Fitting a minibinder to the helical face of a DUF2007 protein

How do you cover a surface where greasy side chains sit right beside charged ones? Hiding hydrocarbon from water is favorable, but burying a charge without a partner is costly. That is the problem posed by this site on a DUF2007 domain-containing protein from Bacteroidota. All structures and binding outcomes here are computed predictions, not measurements.

The target sequence is: MNADLVHVYSAGKTYLAELIRQMLADHEIPSFIVNKQDSVYMFGDIELFVHRDHVIRAKKLIREFEEH

The starting binder, 93 residues long, is: MSAREKAEEFLREVRELFPGLSEEEWRLAEEFAELIGRENPSSEELEEFLLRVVDRVSNDLLYRFFVSIVKNYGKELGLRLAEAVERRRRAAQ

Predicted structure:
């Protein structure tokens, strides 16, 4: 993993990760989805990363999204 | 935010984020803006629009529709519609 990329969110559904990625883009924060699912259970392992310079802002926005 | 303001904000976001949209995609973005620019479109109207356009727009534009719905009508509706549309896409594979 690139040392400048920091994990900020884990999702159980692809659409949730993509929604959050687009909301971060709305605030000019690029993000990257890594899908690690290799199971039929379709849970956990969709991981969202941002550059270290955006971690604090990204986590704040994600927290606000989850609280509303 | 008024319905007109919701529509204007959406189009500003699309123009800023996706300057290279195809003409068809831009028309569909404008149709979405007209829909949310009405007073209180029903969840059924939003779903019907999304299902009609899901295969005609890029994934990025599709998810801008979902983000706009979350921002303007709430997270519960936006997540429900995203799930319904994605379920339709998976069934069509």
């Amino acid at each position: 993993m690139n040392a400048d990329l920091v994990h900020v969110y884990s999702a159980g559904k692809t659409y949730l990760a993509e929604l959050i990625r687009q909301m971060l883009a709305d605030h000019e924060i690029p993000s990257f989805i890594v899908n690690k699912q290799d199971s039929v259970y379709m849970f956990g392992d969709i991981e969202l990363f941002v550059h270290r310079d955006h971690v604090i802002r990204a986590k704040k926005l994600i927290r606000e999204f989850e609280e509303h | 935010m008024s319905a007109r303001e919701k529509a204007e904000e959406f189009l500003r976001e699309v123009r800023e984020l996706f300057p290279g949209l195809s003409e068809e995609e831009w028309r569909l973005a404008e149709e979405f803006a007209e829909l949310i620019g009405r007073e209180n479109p029903s969840s059924e109207e939003l779903e019907e629009f999304l299902l009609r356009v899901v295969d005609r727009v890029s994934n990025d534009l599709l998810y801008r529709f979902f983000v706009s719905i979350v921002k303007n009508y709430g997270k519960e509706l936006g997540l429900r519609l995203a799930e319904a549309v994605e379920r339709r896409r998976r069934a069509a594979q």

The binder meets the target mainly through its fourth and fifth helices. Each design is a variant of the best design so far and is ranked against it.

Binder R64, on helix 4, forms a salt bridge with target D26 and a hydrogen bond to the backbone of target Q22. What does R64→D do to complex formation?

Result: It is predicted to be strongly disfavored, and no reliable pose emerges. The likely reason is that an acid now faces another acid. R64 stays.

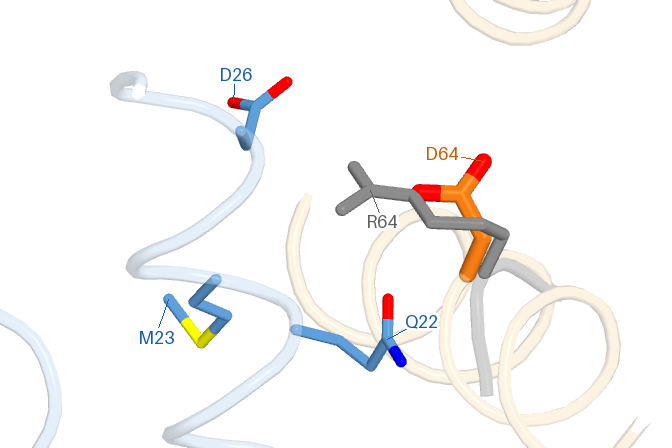
R64→D laid onto the earlier pose, with the old side chain gray, the new one orange and target Q22, M23 and D26 blue. Only one of the repeated predictions is pictured each time, with dashes for its possible hydrogen bonds; the text counts only contacts that most of the models share.

Binder D60 pairs with target R21 and hydrogen-bonds to Q22, though it lies near the acidic E18. On helix 5, binder L79 rests against target Y15 and L19. Would D60→R with L79→F disrupt binding?

Result: Yes, predicted binding is badly disrupted, and the binder's placement becomes uncertain. Arginine may repel target R21, or the ring may crowd its neighbors, but the two effects cannot be separated.

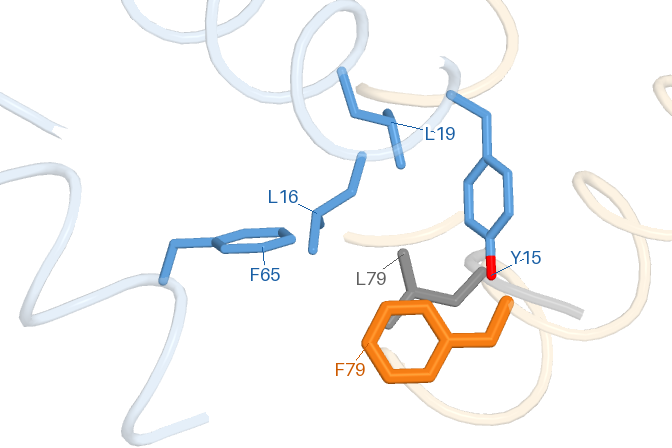
L79→F laid onto the earlier pose, with target Y15, L16, L19 and F65.

Binder F66, on helix 4, leans on target L19. Which way does F66→E shift affinity?

Result: Downward, in the prediction, with no dependable pose. A carboxylate is probably a poor cover for a leucine, which cannot replace the water that a charge gives up.

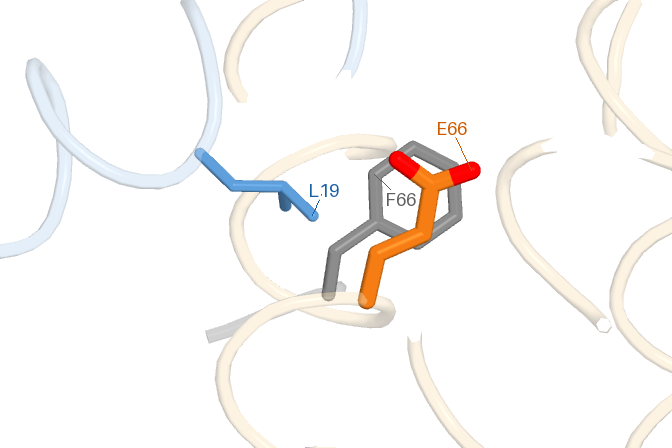
F66→E beside target L19.

At the same contact with target L19, is F66→I better, worse or a tie?

Result: Better, as modelled, and this becomes the best design so far. I66 still touches target L19. Binder E86 now reaches target Y15, while binder L79 lets go of L19. A compact, branched hydrophobe may let the helices settle more comfortably than the ring does.

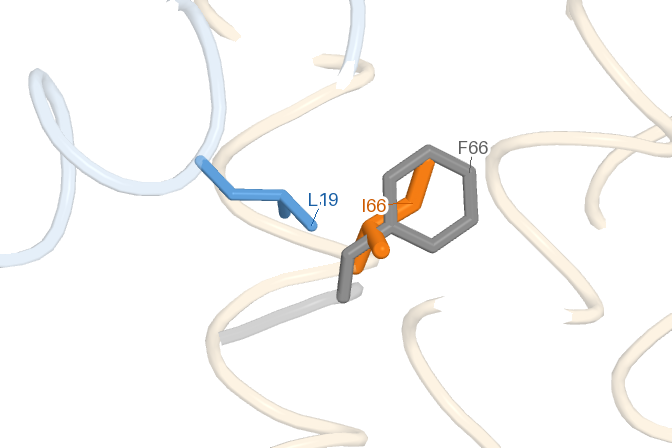
F66→I beside target L19.

With binder I66 now covering target L19, how does I66→K affect complex formation?

Result: It is predicted to be heavily disfavored, with no trustworthy pose. Both signs of charge fare badly here, which suggests that the position needs to be nonpolar.

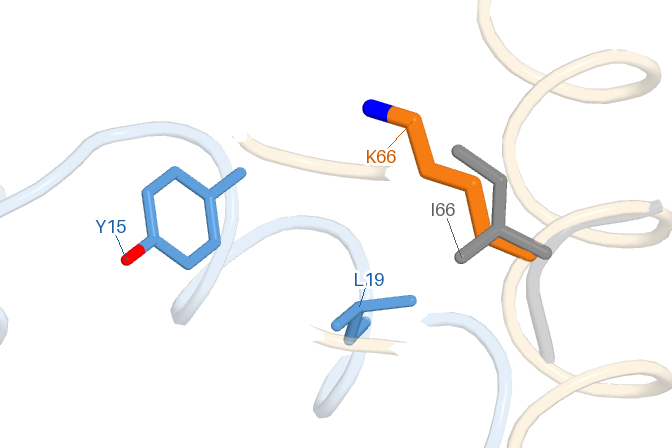
I66→K laid onto the earlier pose, with target Y15 and L19.

Binder E86, on helix 5, lies against target Y15. Would E86→F disrupt binding?

Result: Yes, modelled binding suffers greatly. F86 still touches Y15, and binder E83 gains a salt bridge to target K13 and a hydrogen bond to Y15. However, binder D60 loses its bridge to target R21, and binder N59 its hydrogen bond to target E18. The ring may shift the binder at the expense of these distant pairings.

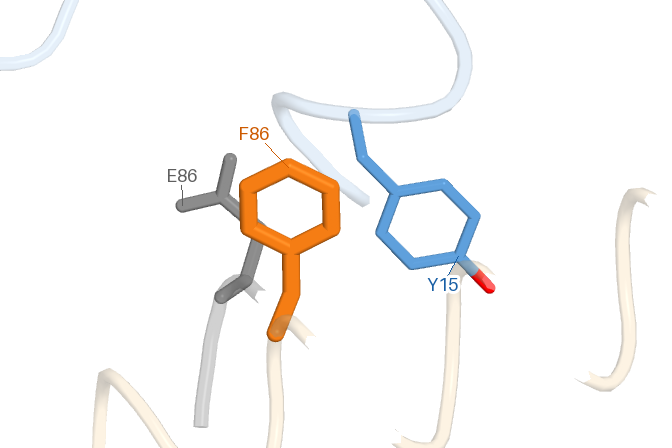
E86→F beside target Y15.

E86→G removes that same side chain from beside target Y15. In which direction does affinity move?

Result: It is expected to drop. G86 makes no lasting contact, binder Y63 loses target L19, and binder L79 loses target Y15. Glycine may loosen the helix, whereas glutamate seems to support it without a ring's bulk. E86 stays.

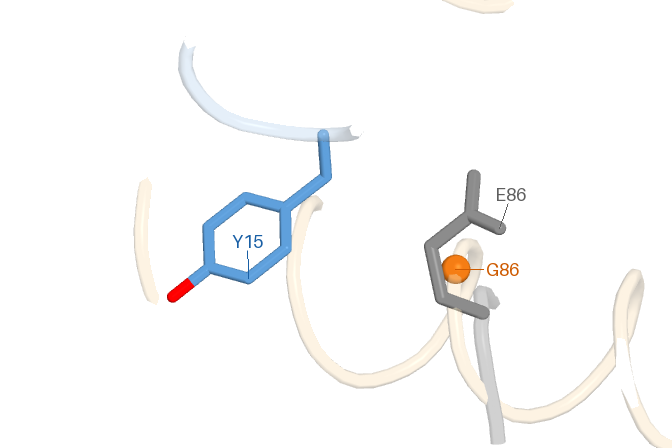
E86→G beside target Y15.

Binder D60 and R64 form salt bridges with target R21 and D26 respectively, and both hydrogen-bond to target Q22. Is D60→G with R64→A better, worse or a tie?

Result: Far worse, by prediction, and without a settled pose. Neither new residue can form a salt bridge, a plausible cause, though each change's share is unknown.

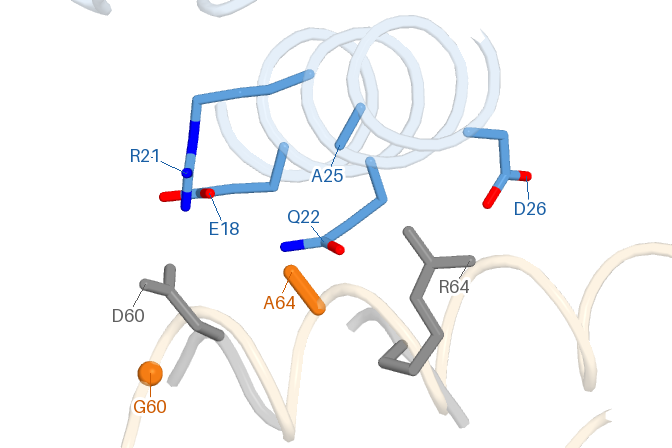
R64→A and D60→G laid onto the earlier pose, with target E18, R21, Q22, A25 and D26.

Binder E83, on helix 5, also touches target Y15. What does E83→F mean for complex formation?

Result: It is predicted to be about unaffected. The binder adopts a different pose, with F83 against target Y9, L16, I20, I62, F65 and E66. This largely hydrophobic patch may suit the ring, but the rearrangement brings no clear gain and the change is not kept.

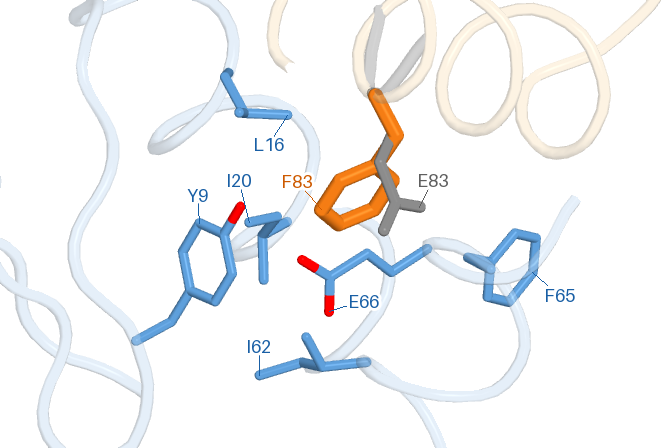
E83→F with the old binder laid onto the new pose, showing target Y9, L16, I20, I62, F65 and E66.

Binder E16, on helix 1, sits near the like charge of target E28, and binder N59, on helix 4, hydrogen-bonds to target E18. Would E16→R with N59→T disrupt binding?

Result: No, predicted binding improves, and both changes carry forward. R16 only grazes target A25, D26 and E28, while T59 rests on target E18. Binder L17 now meets target A25, and binder V67 meets target L19. Relief of repulsion and closer packing could each contribute, so neither change gets sole credit.

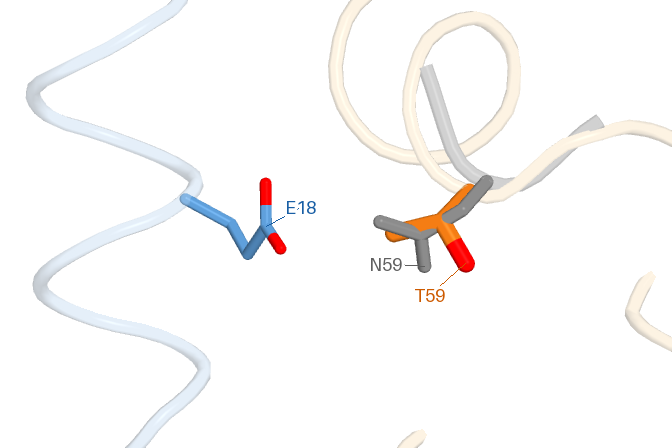
N59→T beside target E18.

Binder W26, on helix 2, has no consistent contact with the target. Which way does W26→K move affinity?

Result: Neither way; computed affinity is about the same. K26 makes no regular contact either, which probably explains why so drastic a swap matters little. W26 stays.

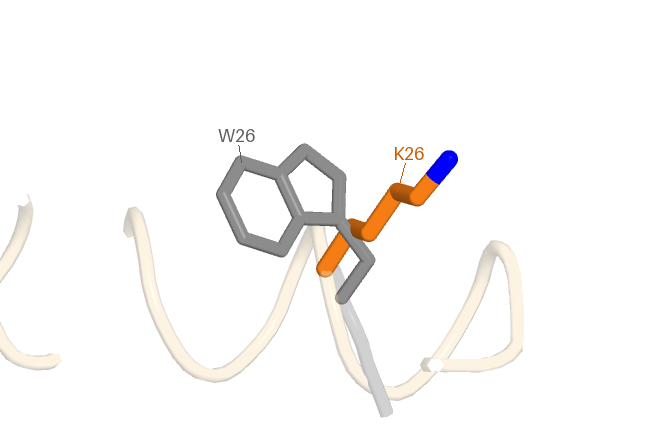
W26→K, with no target residue close enough to draw.

Binder Y63, on helix 4, lies across target Y15, E18 and L19. Binder K75, on helix 5, touches target F65 and H68 and hydrogen-bonds to the backbone there and at E66. Is Y63→F with K75→V better, worse or a tie?

Result: Much worse, as predicted. F63 keeps the tyrosine's partners, but V75 no longer holds the target. Binder L17 and L79 also lose target A25 and Y15 respectively. Valine's short reach is a natural suspect, although the missing hydroxyl at 63 could matter too.

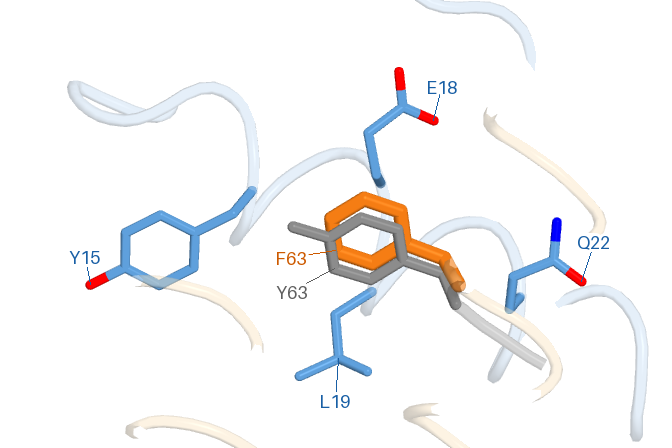
Y63→F among target Y15, E18, L19 and Q22.

K75→Y replaces the same lysine, which grips the end of the target chain. How does complex formation respond?

Result: It is predicted to change little. Y75 lies against target F65, E66 and H68, with a backbone-to-backbone hydrogen bond to H68. Binder R16 gains a salt bridge to target E28, while binder R64 loses its hydrogen bonds to target Q22. Tyrosine seems long enough to stand in, with gains and losses roughly balancing. K75 stays.

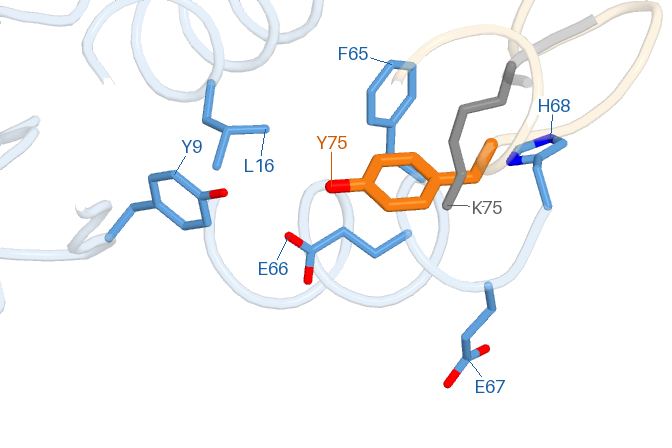
K75→Y with target Y9, L16, F65, E66, E67 and H68.

The ring of binder Y63 spans target Y15, E18 and L19. Would Y63→N disrupt binding?

Result: Yes, severely, in the prediction. N63 reaches only target L19, and binder L17, T59 and L79 lose packing contacts as well. A small polar amide probably cannot replace the broad ring that seats this helix.

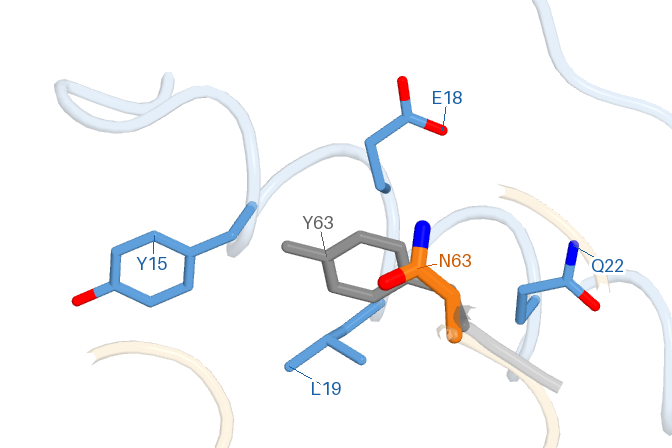
Y63→N among target Y15, E18, L19 and Q22.

Binder V67, one turn further along helix 4, touches target L19 and Q22. Where does V67→Y take affinity?

Result: Sharply upward, by prediction, giving a new best design so far. Y67 lies along target Q22, M23 and D26, and binder D60, Y63 and R64 all add contacts with Q22. The larger side chain probably fills space that valine leaves open, and a ring with a polar tip suits such mixed surroundings.

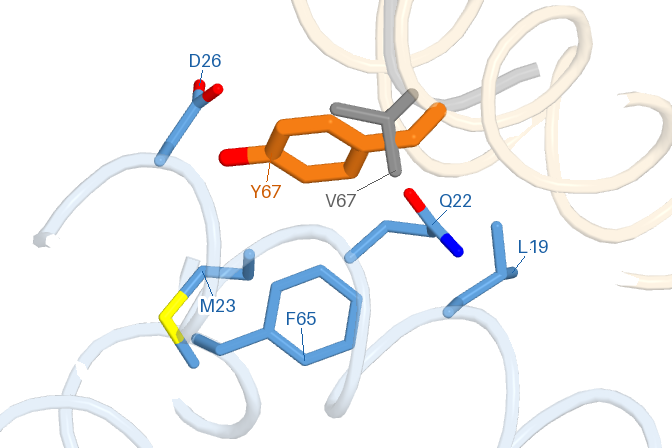
V67→Y with target L19, Q22, M23, D26 and F65.

Binder T59 rests on target E18, while the binder's own F65, also on helix 4, has no stable target contact. Is T59→N with F65→M better, worse or a tie?

Result: A predicted tie, so neither change is kept. N59 hydrogen-bonds to target E18 again, M65 stays out of the interface, and binder R16 adds a hydrogen bond to the backbone of target A25. Position 59 appears to accept either small polar residue.

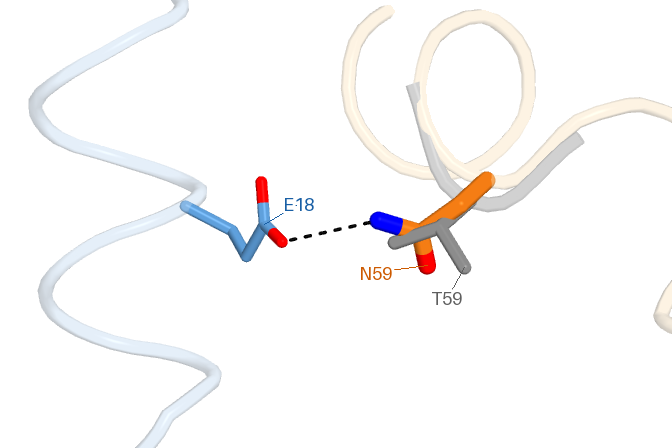
T59→N beside target E18.

The best design overall carries E16→R, N59→T, F66→I and V67→Y, and its predicted binding ranks far above that of the start, with a confidently modelled interface.

Its sequence is: MSAREKAEEFLREVRRLFPGLSEEEWRLAEEFAELIGRENPSSEELEEFLLRVVDRVSTDLLYRFIYSIVKNYGKELGLRLAEAVERRRRAAQ

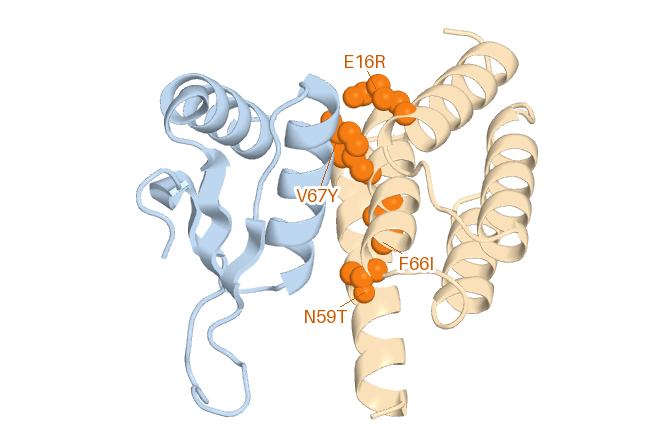
The final complex, with the target pale blue, the binder pale orange and the side chains that differ from the start as orange spheres.

The predictions favor a binder whose helix 4 lays a hydrophobic center between matched charges. That center has an aromatic ring at 63 across target Y15 and L19, a compact hydrophobe at 66 on target L19, and tyrosine at 67 along target Q22 and M23. Around it, an acid at 60 meets target R21, and bases at 64 and 71 meet target D26. On helix 5, binder L79, A82, E83 and E86 surround target Y15, while a long side chain at 75, lysine or tyrosine, reaches the end of the target chain. Arginine at 16 and threonine at 59 are favored as a pair.

The predictions argue against a charge at binder position 66, an acid at 64, a small polar residue at 63, phenylalanine or glycine at 86, and giving up the salt bridges at 60 and 64 together.